Fitting a nanobody to a DUF7352 protein

How can a binder cover greasy side chains while also satisfying the polar backbone beside them? That is the problem posed by this site on a DUF7352 domain-containing protein from Caudoviricetes, where strands and loops mix leucine, valine and proline with groups that need hydrogen bonds once water is displaced. All structures and binding effects described here are computed predictions, not experimental measurements.

Target sequence: MKIYRFPLKITDYQEISLSPSYQIISAAPSRDSYLRPSGYPGGNVRVQGIDLWAKVDNTDVPVETRLGVYLVGTGNPWPTKGKGGAYIPLNFIDTCVMENGLVWHVHVGPLLNPMIEGLGEA

Starting nanobody: DVQLQESGGGSVQAGGSLTLSCTASGLDSGLYSMGWYRQAPGKERELIATITYDGKTGYKDSVQGRFIITRDNTGDNTKSTVTLQMNRLKPEDTAVYYCNTRNIVRGDETWGQGTRVTVSS

Structure prediction before any mutation:
Amino acid sequence: MKIYRFPLKITDYQEISLSPSYQIISAAPSRDSYLRPSGYPGGNVRVQGIDLWAKVDNTDVPVETRLGVYLVGTGNPWPTKGKGGAYIPLNFIDTCVMENGLVWHVHVGPLLNPMIEGLGEA
Amino acid sequence: DVQLQESGGGSVQAGGSLTLSCTASGLDSGLYSMGWYRQAPGKERELIATITYDGKTGYKDSVQGRFIITRDNTGDNTKSTVTLQMNRLKPEDTAVYYCNTRNIVRGDETWGQGTRVTVSS
């Protein structure tokens, strides 16, 4: 097994893919940042990301497990399967206090069907 | 707690077929991947076939085209049966075969006790 970094963007939901044999360890504010559209024409803003750390076994099997990653902001409602739906079962990984003072609680969970679930896309 | 019941295995001649079966019970959702590992004498245990919780399958190159993994879940997702159809067996397929389950959200694994497969030339 080796430890790999999975860079995350700041969004309600995103997907990662990893070898079928893995163990999620932790998450932390990243030393890296990425560009995101600012909402002004031609403009971008640099945003600090989050790193998800996992132990992964090398396998010769060419398939990956896809996981949902959910960033829940402090005070925000828990994600649901669509409007009025059941709460999405999530496994808490870590709480990240970002340089800008925002706090994100990182979870892993099932894949989300964006046409039904009511959460935004990454 | 997840419980695994393995069945199948035994001895066959090269070119023969065997079917391994593994039933996982006590599942709390449809959020489990299942797979088959094998360990030959003097070798490390290796993943040879898997079916992910969302239905994708994968095979190690040495078994691709000869082994077929299939999965059948109960409607309430409390039990799942995975089957490994092993065709055109070779002496190199001789090993102990282990069923594995993984909850993809929590990461917890359960392993079968192992099923011996012997392929004679």
């Amino acid at each position: 097994m080796k430890i790999y970094r999975f860079p995350l963007k700041i969004t309600d939901y995103q997907e990662i893919s990893l070898s079928p044999s893995y163990q999620i360890i932790s998450a932390a504010p990243s030393r890296d940042s990425y560009l995101r559209p600012s909402g002004y024409p031609g403009g971008n803003v640099r945003v600090q990301g989050i790193d998800l750390w996992a132990k992964v076994d090398n396998t010769d099997v060419p398939v990956e497990t896809r996981l949902g990653v959910y960033l829940v902001g402090t005070g925000n409602p828990w994600p649901t399967k669509g409007k009025g739906g059941a709460y999405i079962p999530l496994n808490f990984i870590d709480t990240c206090v970002m340089e800008n003072g925002l706090v994100w609680h990182v979870h892993v969970g099932p894949l989300l069907n964006p046409m039904i679930e009511g959460l935004g896309e990454a | 707690d997840v419980q695994l019941q393995e069945s199948g295995g035994g001895s066959v001649q090269a070119g023969g077929s065997l079917t391994l079966s593994c039933t996982a019970s006590g599942l709390d959702s449809g959020l489990y991947s299942m797979g088959w590992y094998r360990q030959a004498p003097g070798k490390e245990r290796e993943l040879i076939a898997t079916i992910t919780y969302d239905g994708k399958t994968g095979y190690k190159d040495s078994v691709q085209g000869r082994f077929i993994i299939t999965r059948d879940n109960t409607g309430d997702n409390t039990k799942s049966t995975v089957t490994l159809q092993m065709n055109r067996l070779k002496p190199e397929d001789t090993a102990v075969y282990y069923c594995n389950t993984r909850n993809i959200v929590r990461g917890d694994e359960t392993w079968g006790q192992g099923t011996r497969v012997t392929v004679s030339s």

Numbering is sequential along each chain, with no antibody scheme. Target residues are labelled as such, and all others belong to the binder. Each trial modifies the incumbent, the best design so far.

Trial 1. What happens when CDR2 takes Y53W and G58P?

Prediction: The variant ranks far worse and cannot be placed reliably on the target. In the starting design, Y53 rests on target T65 and hydrogen-bonds to the backbone of target R66, while G58 grazes target V61 and V63. A bulkier ring or a stiffer backbone could be responsible. Neither substitution is kept.

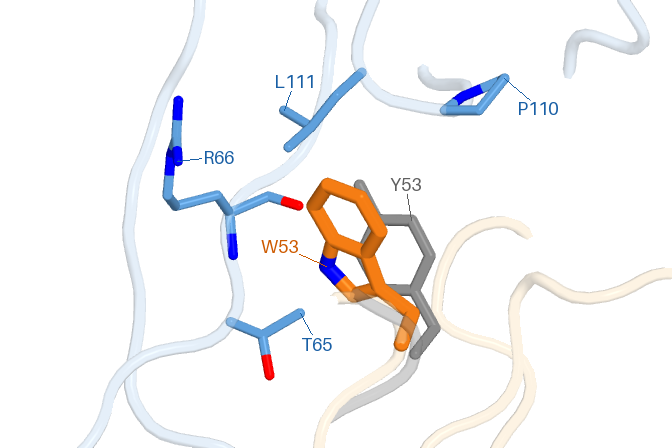
Y53W, laid onto the earlier pose near target T65, R66 and P110, with the old side chain gray, the new one orange and target residues blue. In every panel, a dashed line is a polar contact in that particular model; some don't hold up in repeat predictions, and the text doesn't count them.

Trial 2. How do Y53F and T57A, both in CDR2, fare?

Prediction: They rank worse, so the starting design stays. Phenylalanine lacks the hydroxyl that bonds to target R66 and only brushes that residue, while position 57 remains marginal to target V63. The pose shifts, and V105 in CDR3 loses its backbone bond to target N91 and its packing on target G109. The missing hydroxyl is a plausible cause, though it is not tested alone.

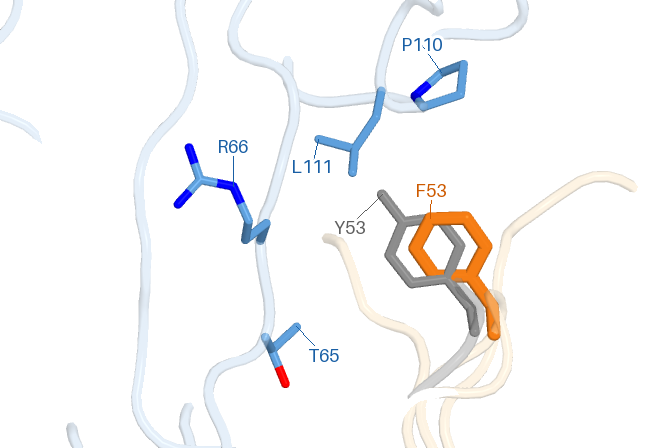
Y53F beside target T65, R66, P110 and L111.

Trial 3. What does S33N do in CDR1?

Prediction: It is predicted to improve binding and gives a new incumbent. Serine scarcely reaches target T65, whereas the longer asparagine hydrogen-bonds to it, suggesting that the amide bridges a gap. Y53 and I104 also gain packing against target P110.

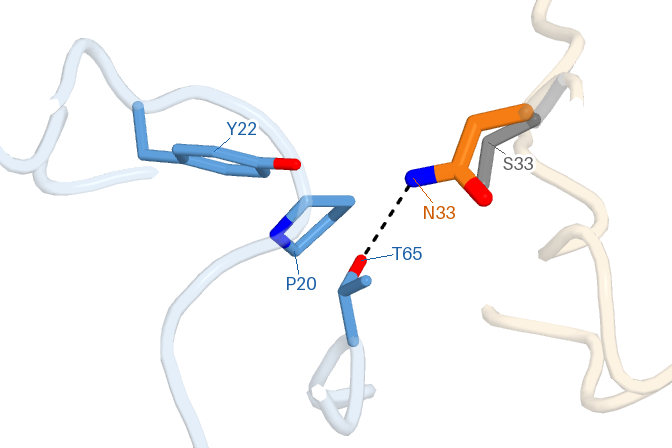
S33N with target P20, Y22 and T65.

Trial 4. What follows from Y53A and D54N in CDR2?

Prediction: The pair ranks worse and is dropped. Alanine gives up tyrosine's packing on target T65 and P110 and its bonds to the backbone of target R66 and L111. Position 54 loses its charge and stays peripheral. Gains elsewhere, including a bond from Y37 to target S21, apparently do not compensate.

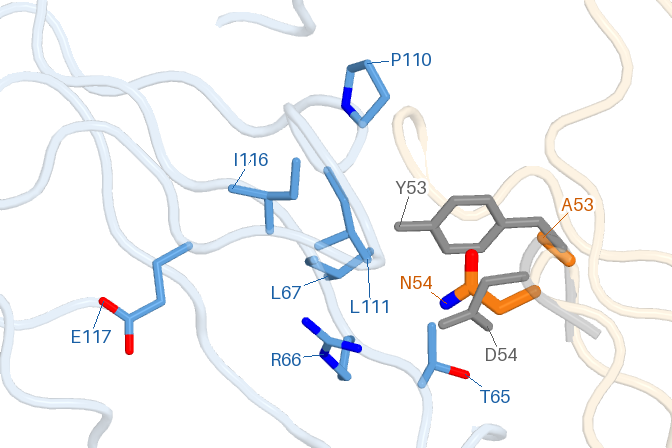
Y53A and D54N near target T65, R66, P110 and L111.

Trial 5. How does T52N in CDR2 combine with I104V in CDR3?

Prediction: The design ranks better, and both substitutions join S33N. Where threonine made only glancing contact, N52 hydrogen-bonds to the backbone of target E64. The smaller V104 keeps isoleucine's contact with target L67, trades target P110 for T65, and bonds through its backbone to target Y22. T50 loses its packing on target P20. Either substitution, or both, could supply the benefit.

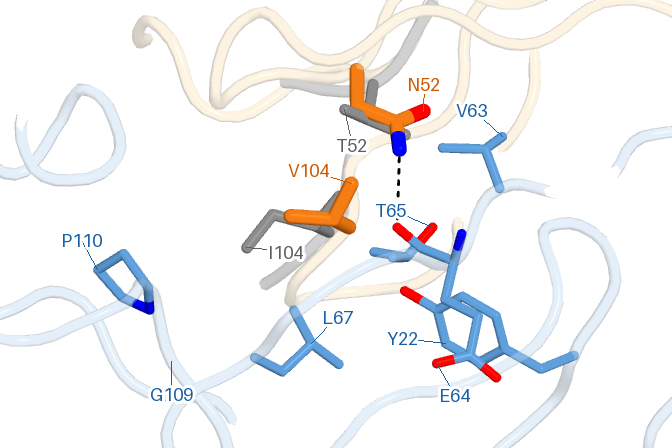
T52N and I104V among target Y22, E64, T65 and L67.

Trial 6. What if CDR2 carries Y53W with G58E?

Prediction: This ranks far worse, with no dependable pose, and is discarded. The incumbent's Y53 lies against target P110 and bonds to the backbone of target R66 and L111, an arrangement tryptophan may be unable to copy. Glutamate, meanwhile, adds bulk and charge where glycine skims the nonpolar target V61 and V63.

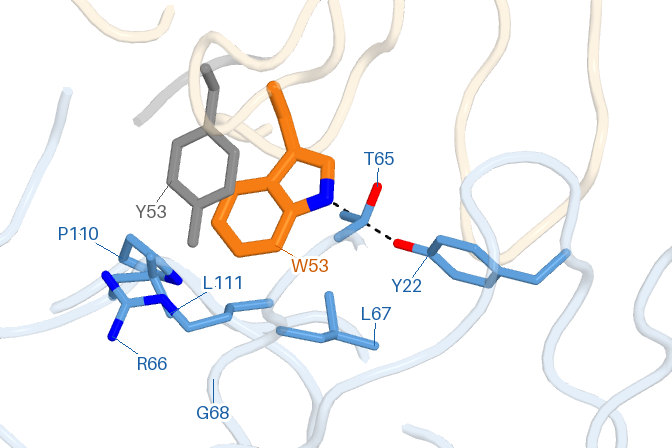
Y53W with target R66, P110 and L111.

Trial 7. What is the effect of G58S alone in CDR2?

Prediction: It is predicted to impair binding severely, so glycine stays. Serine turns a faint contact with target V63 into packing, and K56 no longer sits near the like charge of target R66. These contacts do not explain the result. A need for glycine's flexibility or small size is one possible inference.

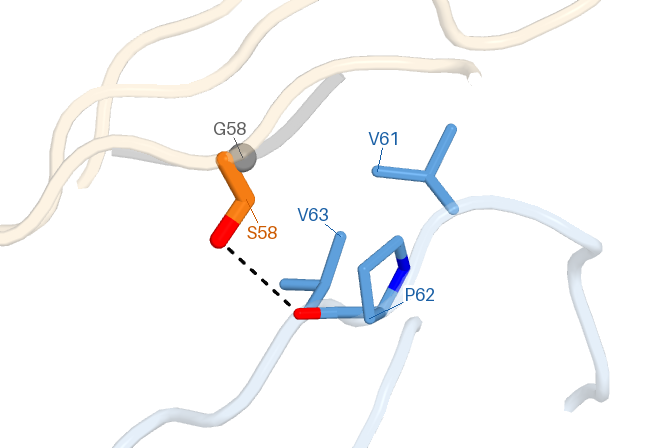
G58S beside target V61, P62 and V63.

Trial 8. How does CDR3 respond to R102Y?

Prediction: The variant ranks far worse and is set aside. Both side chains lie against target Y22 and hydrogen-bond to its backbone, so the contacts offer no explanation. Arginine's charge or flexible reach may provide something a rigid, neutral ring cannot.

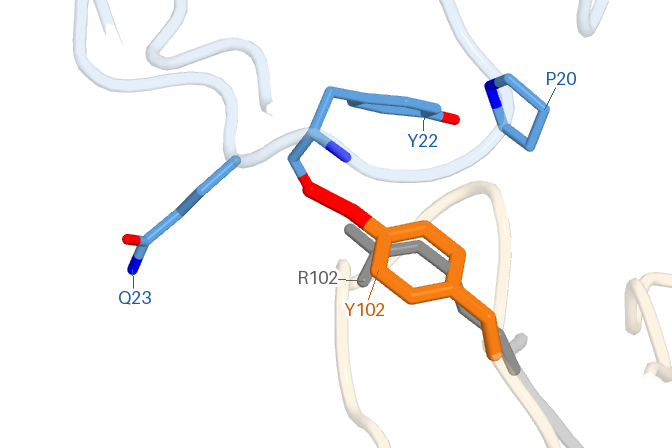
R102Y with target P20, Y22 and Q23.

Trial 9. What comes of N33G in CDR1 with V104L in CDR3?

Prediction: Modelled binding is greatly impaired, no trustworthy pose emerges, and the incumbent stands. Glycine removes the amide that bonds to target T65. Leucine changes the size and branching of a side chain nestled against target T65 and L67. Their effects cannot be separated.

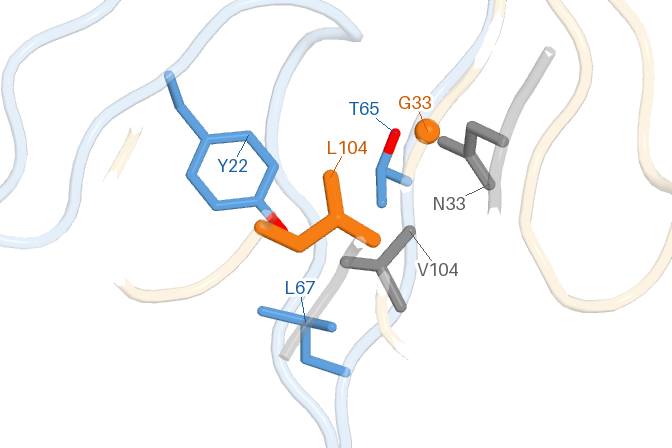
N33G and V104L near target Y22, T65 and L67.

Trial 10. What does the charge reversal D54K do in CDR2?

Prediction: It ranks far worse, leaving the pose uncertain, and D54 is retained. Aspartate only skirts target R66, L111 and E117, so lost contacts say little. Lysine might be repelled by target R66, which already has the binder's positive K56 nearby.

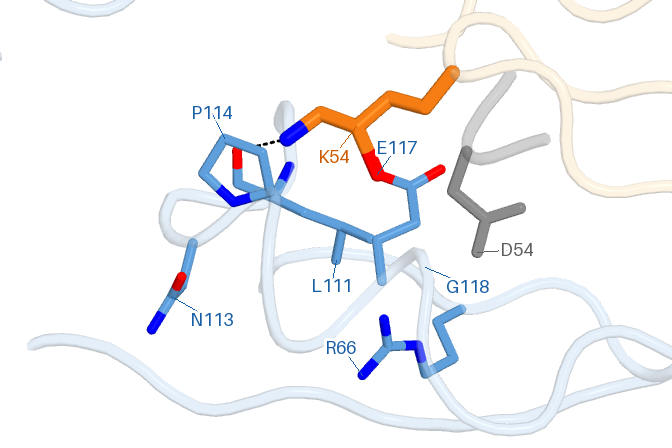
D54K beside target R66, L111 and E117.

Trial 11. How do N33Y in CDR1 and R106K in CDR3 compare with the incumbent?

Prediction: They rank far worse, without a reliable placement, and neither is kept. Tyrosine may be too large for the space where asparagine bonds to target T65. R106K preserves the charge of a residue that just grazes target N91, but it could still contribute.

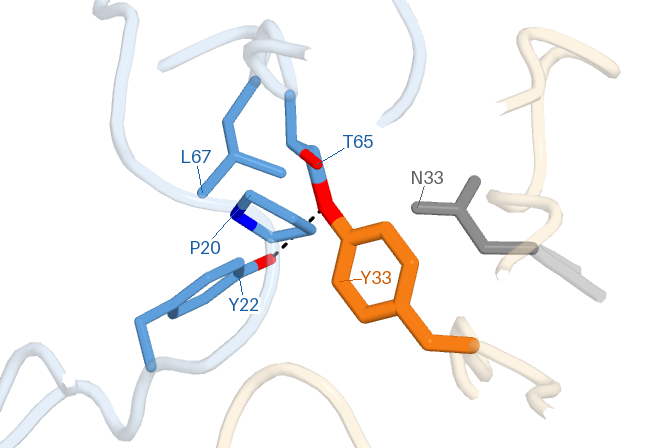
N33Y among target P20, Y22, T65 and L67.

Trial 12. What happens with R102N in CDR3?

Prediction: This is predicted to impair binding sharply, and arginine remains. Asparagine makes no lasting contact, losing both the packing and the hydrogen bond at target Y22. It may be too short, although R102Y suggests that reach alone is insufficient.

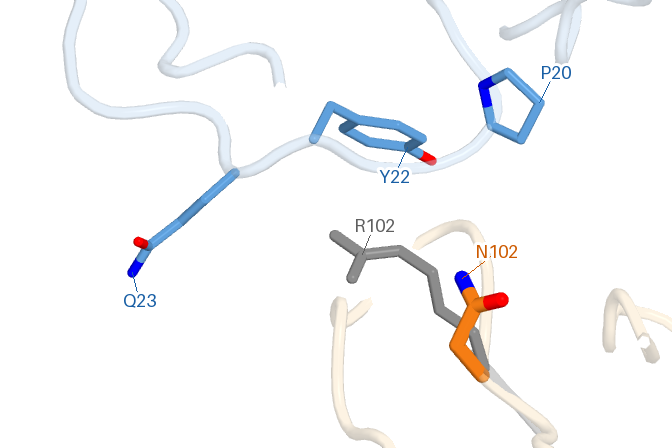
R102N with target P20, Y22 and Q23.

Trial 13. What results from G58F in CDR2 and R102W in CDR3?

Prediction: The combination ranks far worse and is dropped. F58 spreads over target P62, V63 and E64, where glycine made little contact, but W102 merely brushes target Y22. The binder shifts, gaining some contacts while losing the bonds from Y53 to target L111 and from V105 to target N91. Added local packing can evidently accompany a poorer overall fit.

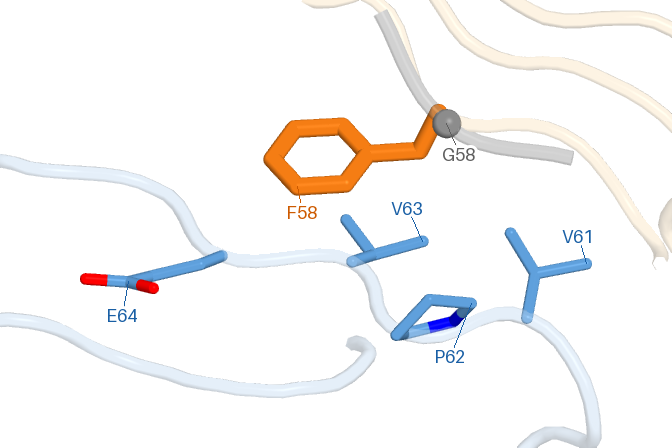
G58F beside target V61, P62, V63 and E64.

Trial 14. What does N103R do in CDR3?

Prediction: The design ranks better and becomes the incumbent. Asparagine had no persistent contact, whereas R103 bonds through its own backbone to target Q23. The pose shifts: L31 moves from target P110 to target N91 and V108, N33 switches its bond from target T65 to Y22, and L47 leaves target P20. Since the new bond uses backbone, arginine may help indirectly by favoring this seating.

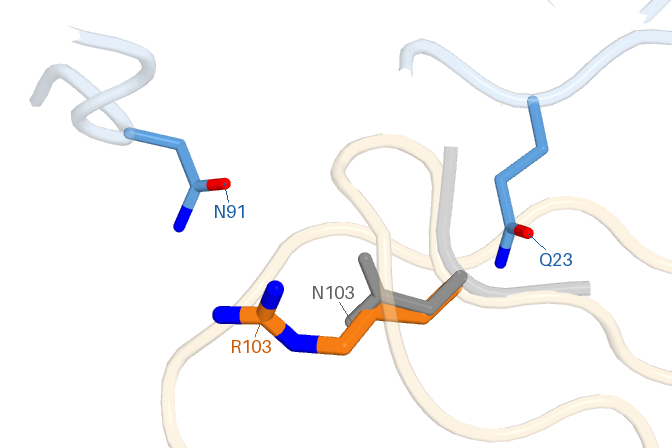
N103R near target Q23 and N91, with the old binder laid onto the new pose.

Trial 15. How does Y53R fare in CDR2?

Prediction: It ranks far worse, yields no convincing pose, and is rejected. In the incumbent, Y53 lies against target L67, V108 and G109 and bonds to the backbone of target G68 and G109. Arginine can donate hydrogen bonds, but its charged, flexible chain probably suits this nonpolar patch less well than a hydroxyl-bearing ring.

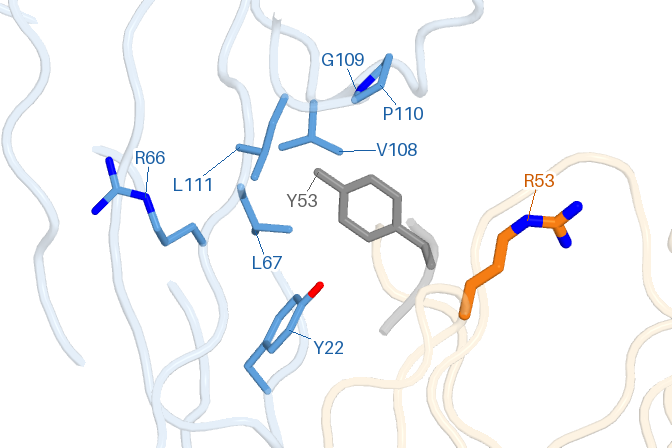
Y53R among target L67, V108, G109 and P110.

Trial 16. What follows from G30L in CDR1 and Y59W in CDR2?

Prediction: Together they are predicted to impair binding greatly, so the incumbent holds. Position 30 loses its slight contact with target N91, and position 59 stays at the fringe of target V61. R102 gains a bond to the backbone of target S21 but leaves target M1, and N52 loses its bond to target Y22. The harm may be indirect and cannot be assigned to either substitution.

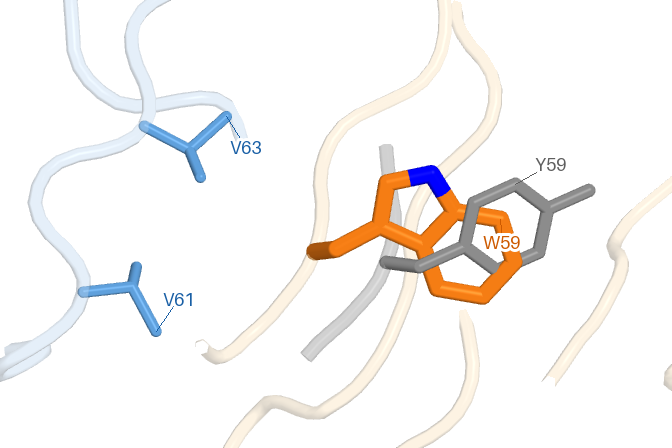
Y59W beside target V61 and V63.

The best design is that of trial 14. It carries S33N, T52N, N103R and I104V, ranks far better than the start, and has a confidently predicted interface.

Final nanobody: DVQLQESGGGSVQAGGSLTLSCTASGLDSGLYNMGWYRQAPGKERELIATINYDGKTGYKDSVQGRFIITRDNTGDNTKSTVTLQMNRLKPEDTAVYYCNTRRVVRGDETWGQGTRVTVSS

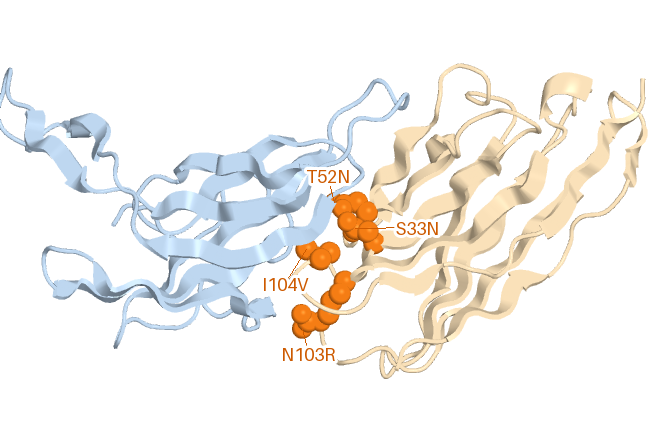
The final complex, with the target pale blue, the binder pale orange and side chains that differ from the start as orange spheres.

What does this target want from a binder? The predictions favor hydrogen bonds, many to its backbone, flanked by nonpolar packing. Tyrosine at 53 supplies both, around target L67, G68, V108 and G109. Compact amides at 33 and 52 reach target Y22, with N52 also bonding to target T65 and R66. In CDR3, arginine at 102 engages target M1, S21 and Q23, arginine is favored at 103, and the backbones of V104 and R106 pair with that of target I24. Aliphatic side chains at 31, 104 and 105 gather around target V108, while framework L47 covers target T59 and V61.

Single substitutions argue for keeping G58 and R102 and for avoiding positive charge at 53 and 54. Paired ones caution, less directly, against other replacements of Y53, glycine or tyrosine at 33, and extra bulk at 30, 59 or 104. Faint contact does not make a position free to change, as the predictions for D54K and G58S show.